# Fitting a nanobody to a bacterial HEPN domain-containing protein

This site on a bacterial HEPN domain-containing protein posed a mixed chemical problem. Its helices presented acidic side chains among basic and nonpolar ones, while a neighboring loop exposed aromatic and aliphatic groups. Burying nonpolar surface is generally favorable, but taking water away from a charge is costly unless a partner replaces it.

Target sequence: MKEFAATEWQRALRTLASGSQLVDTDPDSAASRAYYAAFHALTALFALRGQTFSKHSALRGALHRELIKTGQWSADIGRSYDFLIDMRETGDYGGLISVSQNDAGMALAKAESIIEAVKQYCPEFA

Starting nanobody: QVQLQESGGGLVQPGGSLRLSCAASGSNFSDYRVGWYRQAPGKQREPVAISISPDLYAYAEPVKGRFTISRDNAQNKVYLQMNSLKPEDTAVYYCWLKARDEKHRSWGQGTQVTVSS

All structures and changes in binding described here were computed, not measured in the lab. Numbering is sequential along each chain and follows no antibody scheme.

In the starting model, the nanobody's R33 in CDR1 paired with target D86 and E89, CDR2 lay against the loop around target Y93, L96 and I97, and CDR3 reached across the helices. Each design was built on and compared with the best one so far, called the reference.

## Design 1: R to N at position 100

After R to N at position 100, the nanobody was predicted to lose affinity relative to the reference. In CDR3, R100 had formed a salt bridge with target D86 and rested against D82, I85 and the like-charged R60. Asparagine is shorter and neutral, so losing the bridge may have outweighed any relief from repulsion. The variant could not be placed reliably and was dropped.

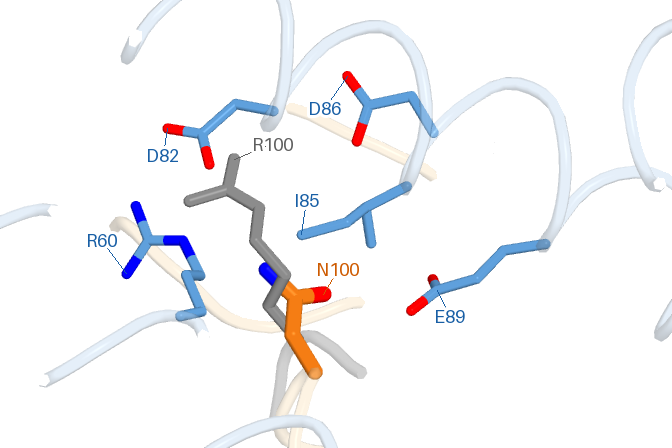
R to N at position 100, overlaid on the earlier pose, with the old side chain gray, the new one orange and target residues including R60, D82 and D86 blue. Dashes in these pictures mark polar contacts in a single prediction; the text goes by what most predictions agree on, which may be fewer bonds.

## Design 2: R to Y at position 100, D to Y at position 101

With R to Y at position 100 and D to Y at position 101, predicted binding deteriorated. Beyond removing the arginine, this replaced a CDR3 aspartate that had hydrogen-bonded to target Y35 and touched H56, S57 and I85. Two rings may have been hard to accommodate, but no dependable pose emerged, and neither substitution could be blamed alone. The reference stood.

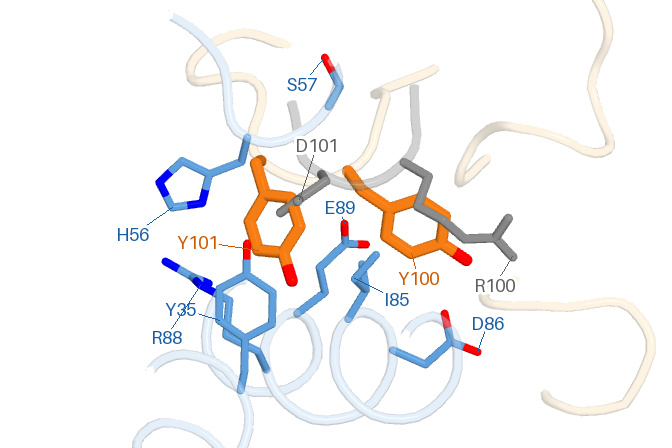
Tyrosines substituted at positions 100 and 101, overlaid on the earlier pose near target Y35, H56, I85 and D86.

## Design 3: I to E at position 50, Y to F at position 59

The model indicated that I to E at position 50 with Y to F at position 59 weakened the interface. In CDR2, I50 had leaned on target Y93 and I97, while Y59 only grazed target L96. A carboxylate beside that nonpolar surface was a plausible cost, although the pose was uncertain and the substitutions were not separated. Neither was kept.

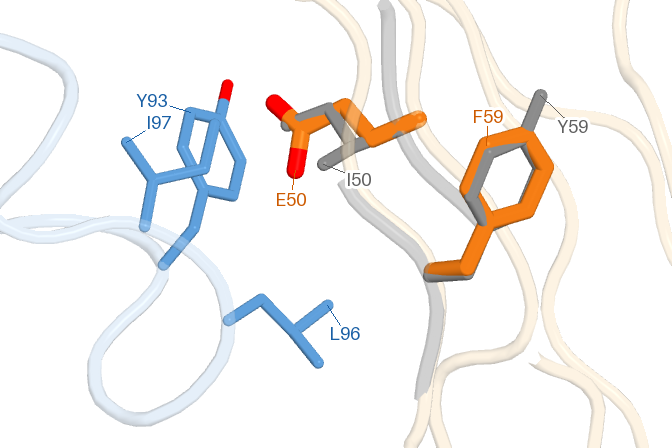
I to E at position 50 and Y to F at position 59, overlaid on the earlier pose beside target Y93, L96 and I97.

## Design 4: L to Y at position 56

Under L to Y at position 56, computed binding was about the same. The CDR2 leucine had nestled against target D86, M87 and I97. Tyrosine merely brushed the last two, and the nanobody's I52 lost contact with target T90. That packing appeared to contribute little, and leucine stayed in the reference.

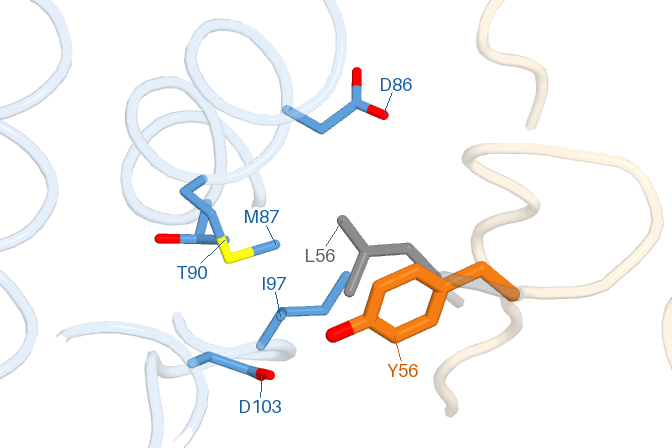
L to Y at position 56, with target D86, M87, T90 and I97.

## Design 5: L to D at position 56, E to P at position 102

After L to D at position 56 and E to P at position 102, expected affinity fell. Aspartate put a negative charge where leucine had touched target D86. Proline, which restricts the backbone, replaced a CDR3 glutamate that had hydrogen-bonded to target S57. Either could have hurt, and no trustworthy pose was available to help decide. Both were discarded.

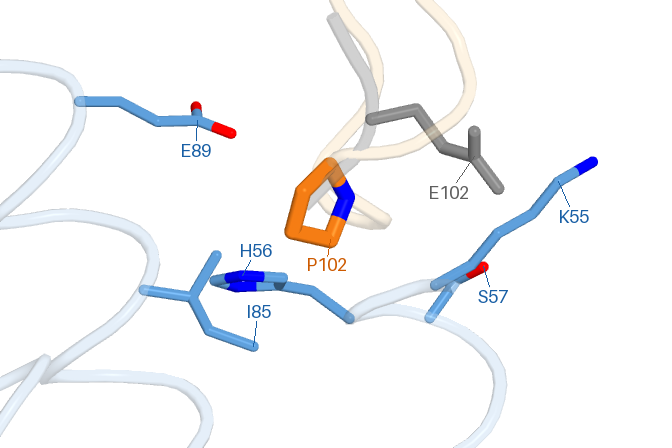
E to P at position 102, with target K55, H56 and S57.

## Design 6: L to I at position 56

With L to I at position 56, predicted binding held steady. Isoleucine, which branches closer to the backbone, kept the contact with target M87 but gave up D86 and I97. This again suggested that the exact nonpolar shape mattered little here. The reference was unchanged.

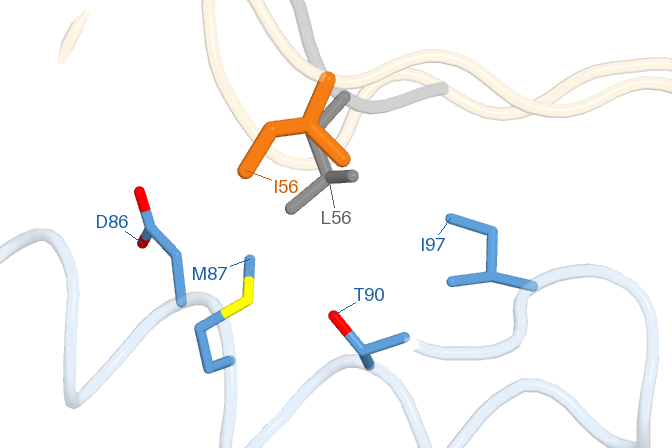
L to I at position 56, with target D86, M87 and I97.

## Design 7: A to G at position 58

In the model, A to G at position 58 greatly strengthened the interface. The CDR2 alanine had pressed against target L96 and I97, whereas glycine scarcely reached them, so the contacts alone did not explain the gain. Removing the methyl group may have let the target loop settle better, or allowed a backbone shape that alanine disfavors. This design became the reference.

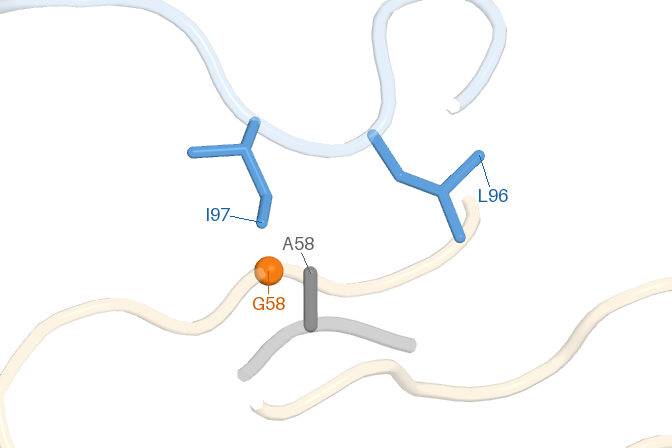
A to G at position 58, with target L96 and I97.

## Design 8: R to Y at position 33, L to K at position 56

Under R to Y at position 33 and L to K at position 56, predicted binding was better. Tyrosine exchanged the salt bridges to target D86 and E89 for packing against both and a hydrogen bond to D86. Lysine, a hydrocarbon chain with a charged tip, kept contact with target M87 and I97, let go of D86 and T90, and added a salt bridge to D103 and a hydrogen bond to the S98 backbone.

Elsewhere, the nanobody's Y59 gained a hydrogen bond between its backbone and that of target L96, and CDR3 gained contacts with target H56 and S57, while the nanobody's I52 lost some packing. Both substitutions were carried forward, with the credit belonging to the pair.

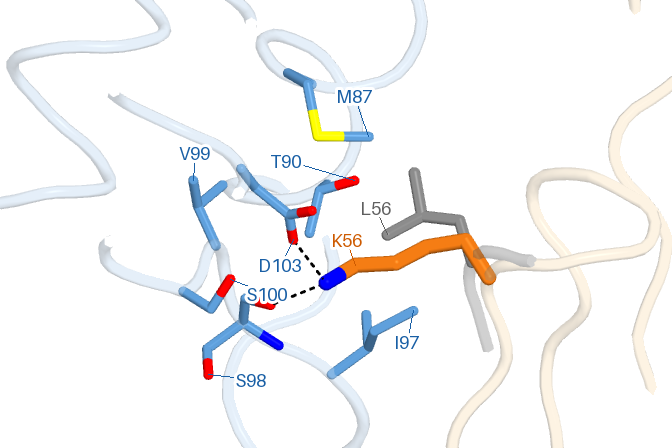
L to K at position 56, with target M87, I97, S98 and D103.

## Design 9: Y to H at position 33, K to L at position 98

After Y to H at position 33 and K to L at position 98, the nanobody showed a large loss in predicted affinity. Histidine hydrogen-bonded to target D86 and Y93 but no longer lay against E89. In CDR3, leucine gave up lysine's salt bridge to target E89 and hardly reached Y93. Taking two partners from one glutamate was a possible cause, though their shares were unknown. The pair was rejected.

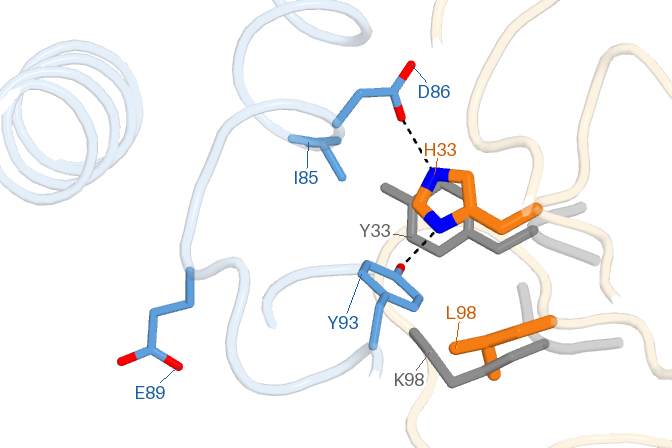
Y to H at position 33 and K to L at position 98, with target D86, E89 and Y93.

## Design 10: K to R at position 56

With K to R at position 56, computed binding stayed level with the reference. Arginine preserved the contact with target M87 and the salt bridge to D103. The bond to target S98 disappeared, as did packing on target I97 by both this residue and the nanobody's I50. Either long cation seemed adequate, and lysine was retained.

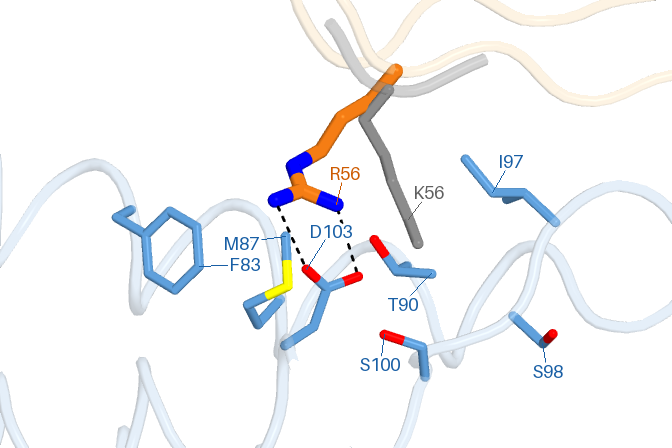
K to R at position 56, with target M87, I97, S98 and D103.

## Design 11: Y to F at position 57

The model suggested that Y to F at position 57 left the interface about as strong as before. Both rings only skimmed target I97, so the hydroxyl of this CDR2 tyrosine probably did little for the interface. The substitution was not adopted.

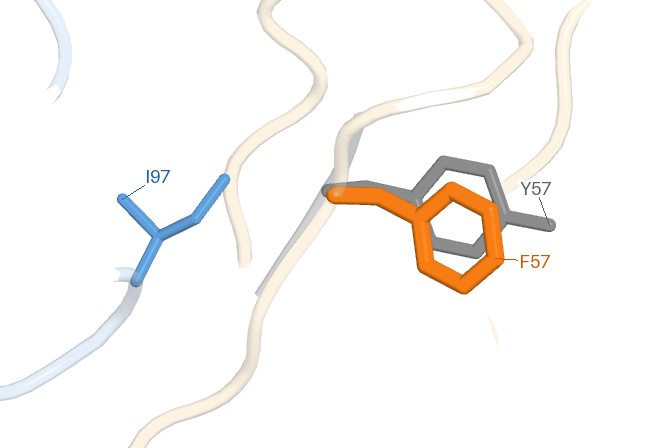
Y to F at position 57, with target I97.

## Design 12: G to I at position 58

Under G to I at position 58, predicted binding was far worse. Glycine had sat at the edge of contact with target L96 and I97, and the isoleucine variant found no convincing pose. Since both alanine and isoleucine fared much worse than glycine, the position seemed to need either clearance or backbone freedom. Glycine stayed.

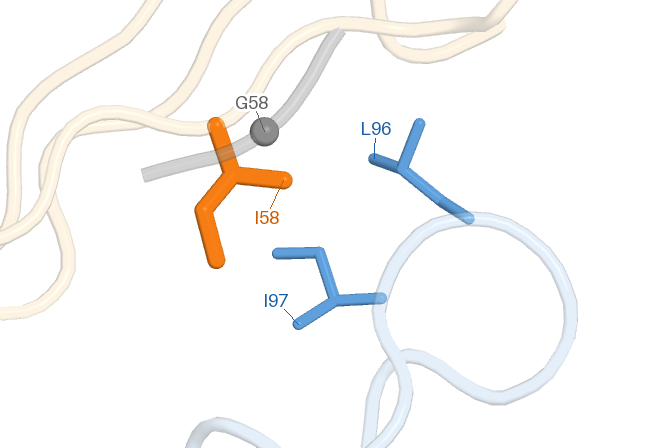
G to I at position 58, with target L96 and I97.

## Design 13: I to K at position 50

After I to K at position 50, expected affinity was on par with the reference. Isoleucine had contacted target Y93, L96 and I97, whereas lysine turned to target E89, forming a salt bridge and a hydrogen bond to its backbone. Other CDR2 residues gained packing on target E89 and T90 but lost contact with Y93 and hydrogen bonds to L96 and S98. Gains on the helix apparently offset losses on the loop, and isoleucine was kept.

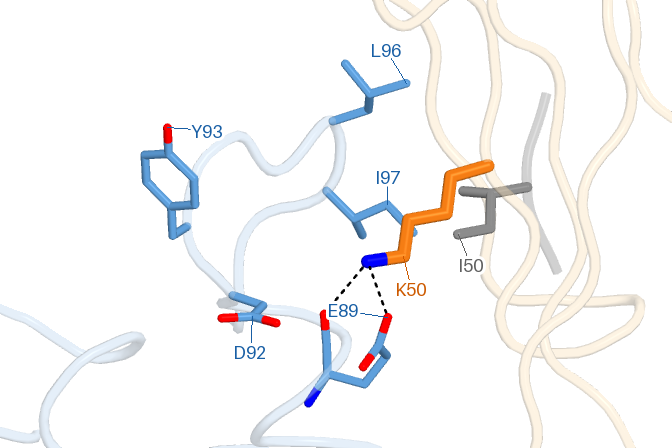
I to K at position 50, with target E89, Y93, L96 and I97.

## Design 14: Y to D at position 33

With Y to D at position 33, modelled binding deteriorated sharply. Tyrosine had lain across target D86 and E89 and hydrogen-bonded to the former. Aspartate removed the ring and would have brought another carboxylate to that pair. Repulsion was a reasonable inference, although the variant had no reliable pose. It was set aside.

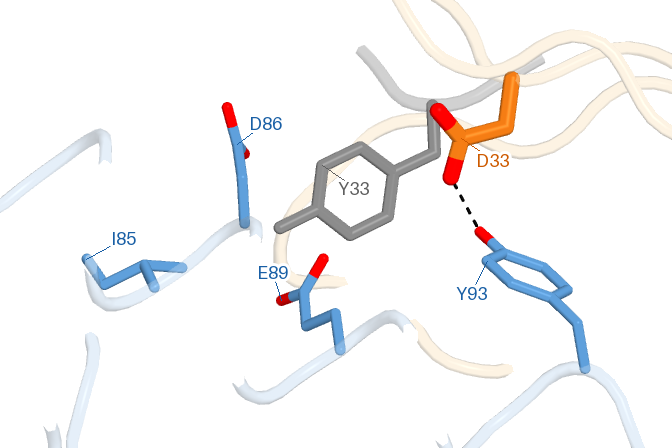
Y to D at position 33, with target D86, E89 and Y93.

## Design 15: Y to I at position 33

According to the model, Y to I at position 33 greatly weakened the interface. Isoleucine still touched target E89 but lost both the packing and the hydrogen bond with D86. The nanobody also lost the bond from K56 to target S98 and the salt bridge from R100 to target D82. Avoiding negative charge was therefore not enough, and tyrosine's reach and polar tip probably mattered too. Y33 remained.

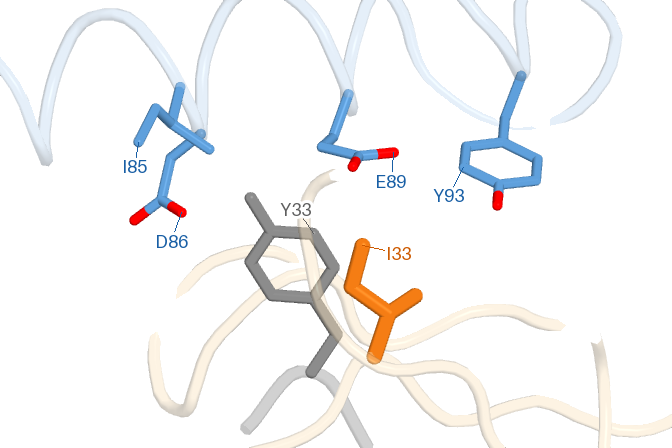
Y to I at position 33, with target D86, E89 and Y93.

## Design 16: D to L at position 101

Under D to L at position 101, computed binding was better. In the reference, aspartate had formed a salt bridge with target R88 but also sat near the like-charged E89. Leucine gave up the bridge, kept the backbone hydrogen bond to target E89 and the packing on H56, S57 and I85, and added contact with R60. The nanobody's Y33 also gained a hydrogen bond to target E89.

Relieving repulsion and burying a nonpolar side chain plausibly outweighed the lost ion pair. Tyrosine had also removed this charge in design 2, but it was bulkier and came with the loss of R100. The leucine design became the reference.

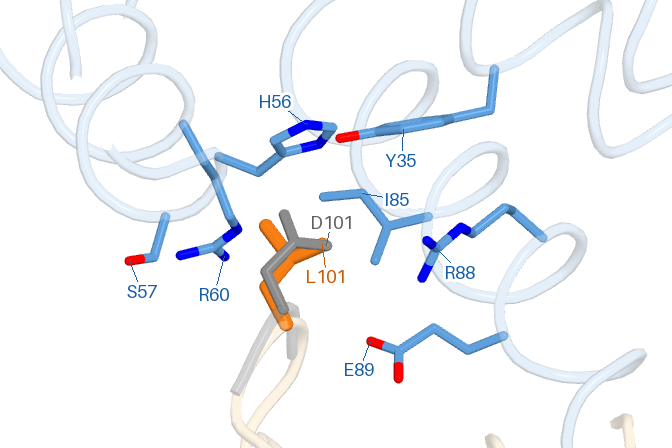
D to L at position 101, with target H56, S57, R60, I85, R88 and E89.

## Design 17: R to T at position 105

After R to T at position 105, predicted affinity was essentially unchanged. This CDR3 arginine had only glanced off target Y93, and threonine made no consistent contact. The nanobody's I52 gained packing on target I97, while its Y59 lost the backbone bond to target L96. The position appeared peripheral, and arginine was retained.

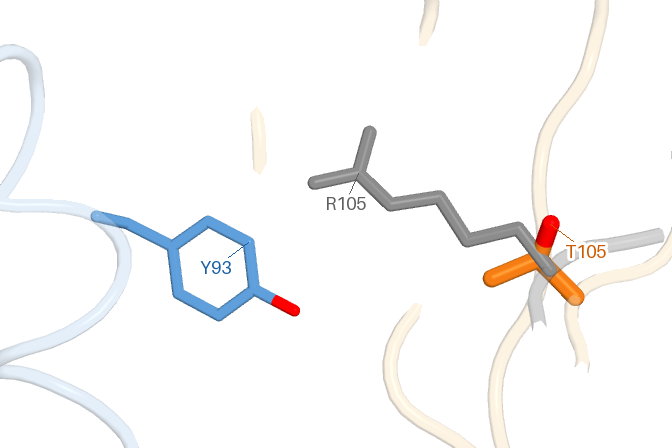
R to T at position 105, with target Y93.

## The final design

Design 16 was the best overall, with far better predicted binding than the start and a confidently modelled interface. It carried R to Y at position 33, L to K at position 56, A to G at position 58 and D to L at position 101.

Final nanobody: QVQLQESGGGLVQPGGSLRLSCAASGSNFSDYYVGWYRQAPGKQREPVAISISPDKYGYAEPVKGRFTISRDNAQNKVYLQMNSLKPEDTAVYYCWLKARLEKHRSWGQGTQVTVSS

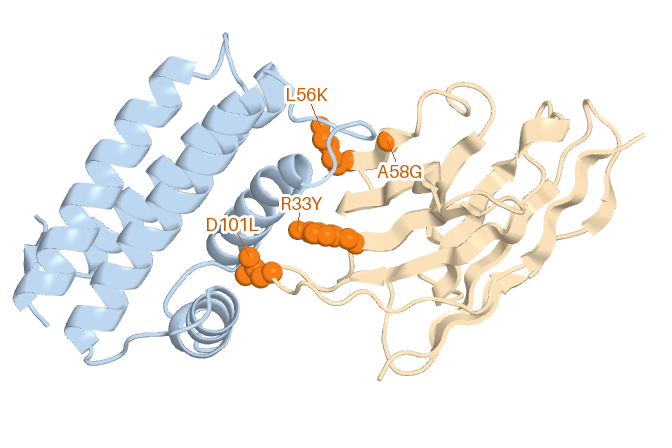
The final complex, with the target pale blue, the nanobody pale orange and side chains that differ from the start as orange spheres.

## What this target wants from a binder

Facing the target's acids, the predictions favored cations and hydrogen-bond donors: tyrosine at position 33 for D86 and E89, lysine at 98 for E89, and arginine at 100 for D82 and D86. Lysine or arginine at 56 reached target D103, although the benefit of that charge was never isolated, nor was that of K98. At 101, they preferred nonpolar leucine to aspartate.

Against the target loop bearing Y93, L96 and I97, they strongly favored glycine at position 58. The nanobody's P47, I50, I52 and W96 supplied the surrounding packing, though position 50 also accepted lysine. Positions 57 and 105 tolerated the substitutions tried.

The predictions argued against side-chain bulk at 58, aspartate or isoleucine at 33, and giving up R100. Acids at 50 and 56 also looked unfavorable, but each was tested only alongside another substitution.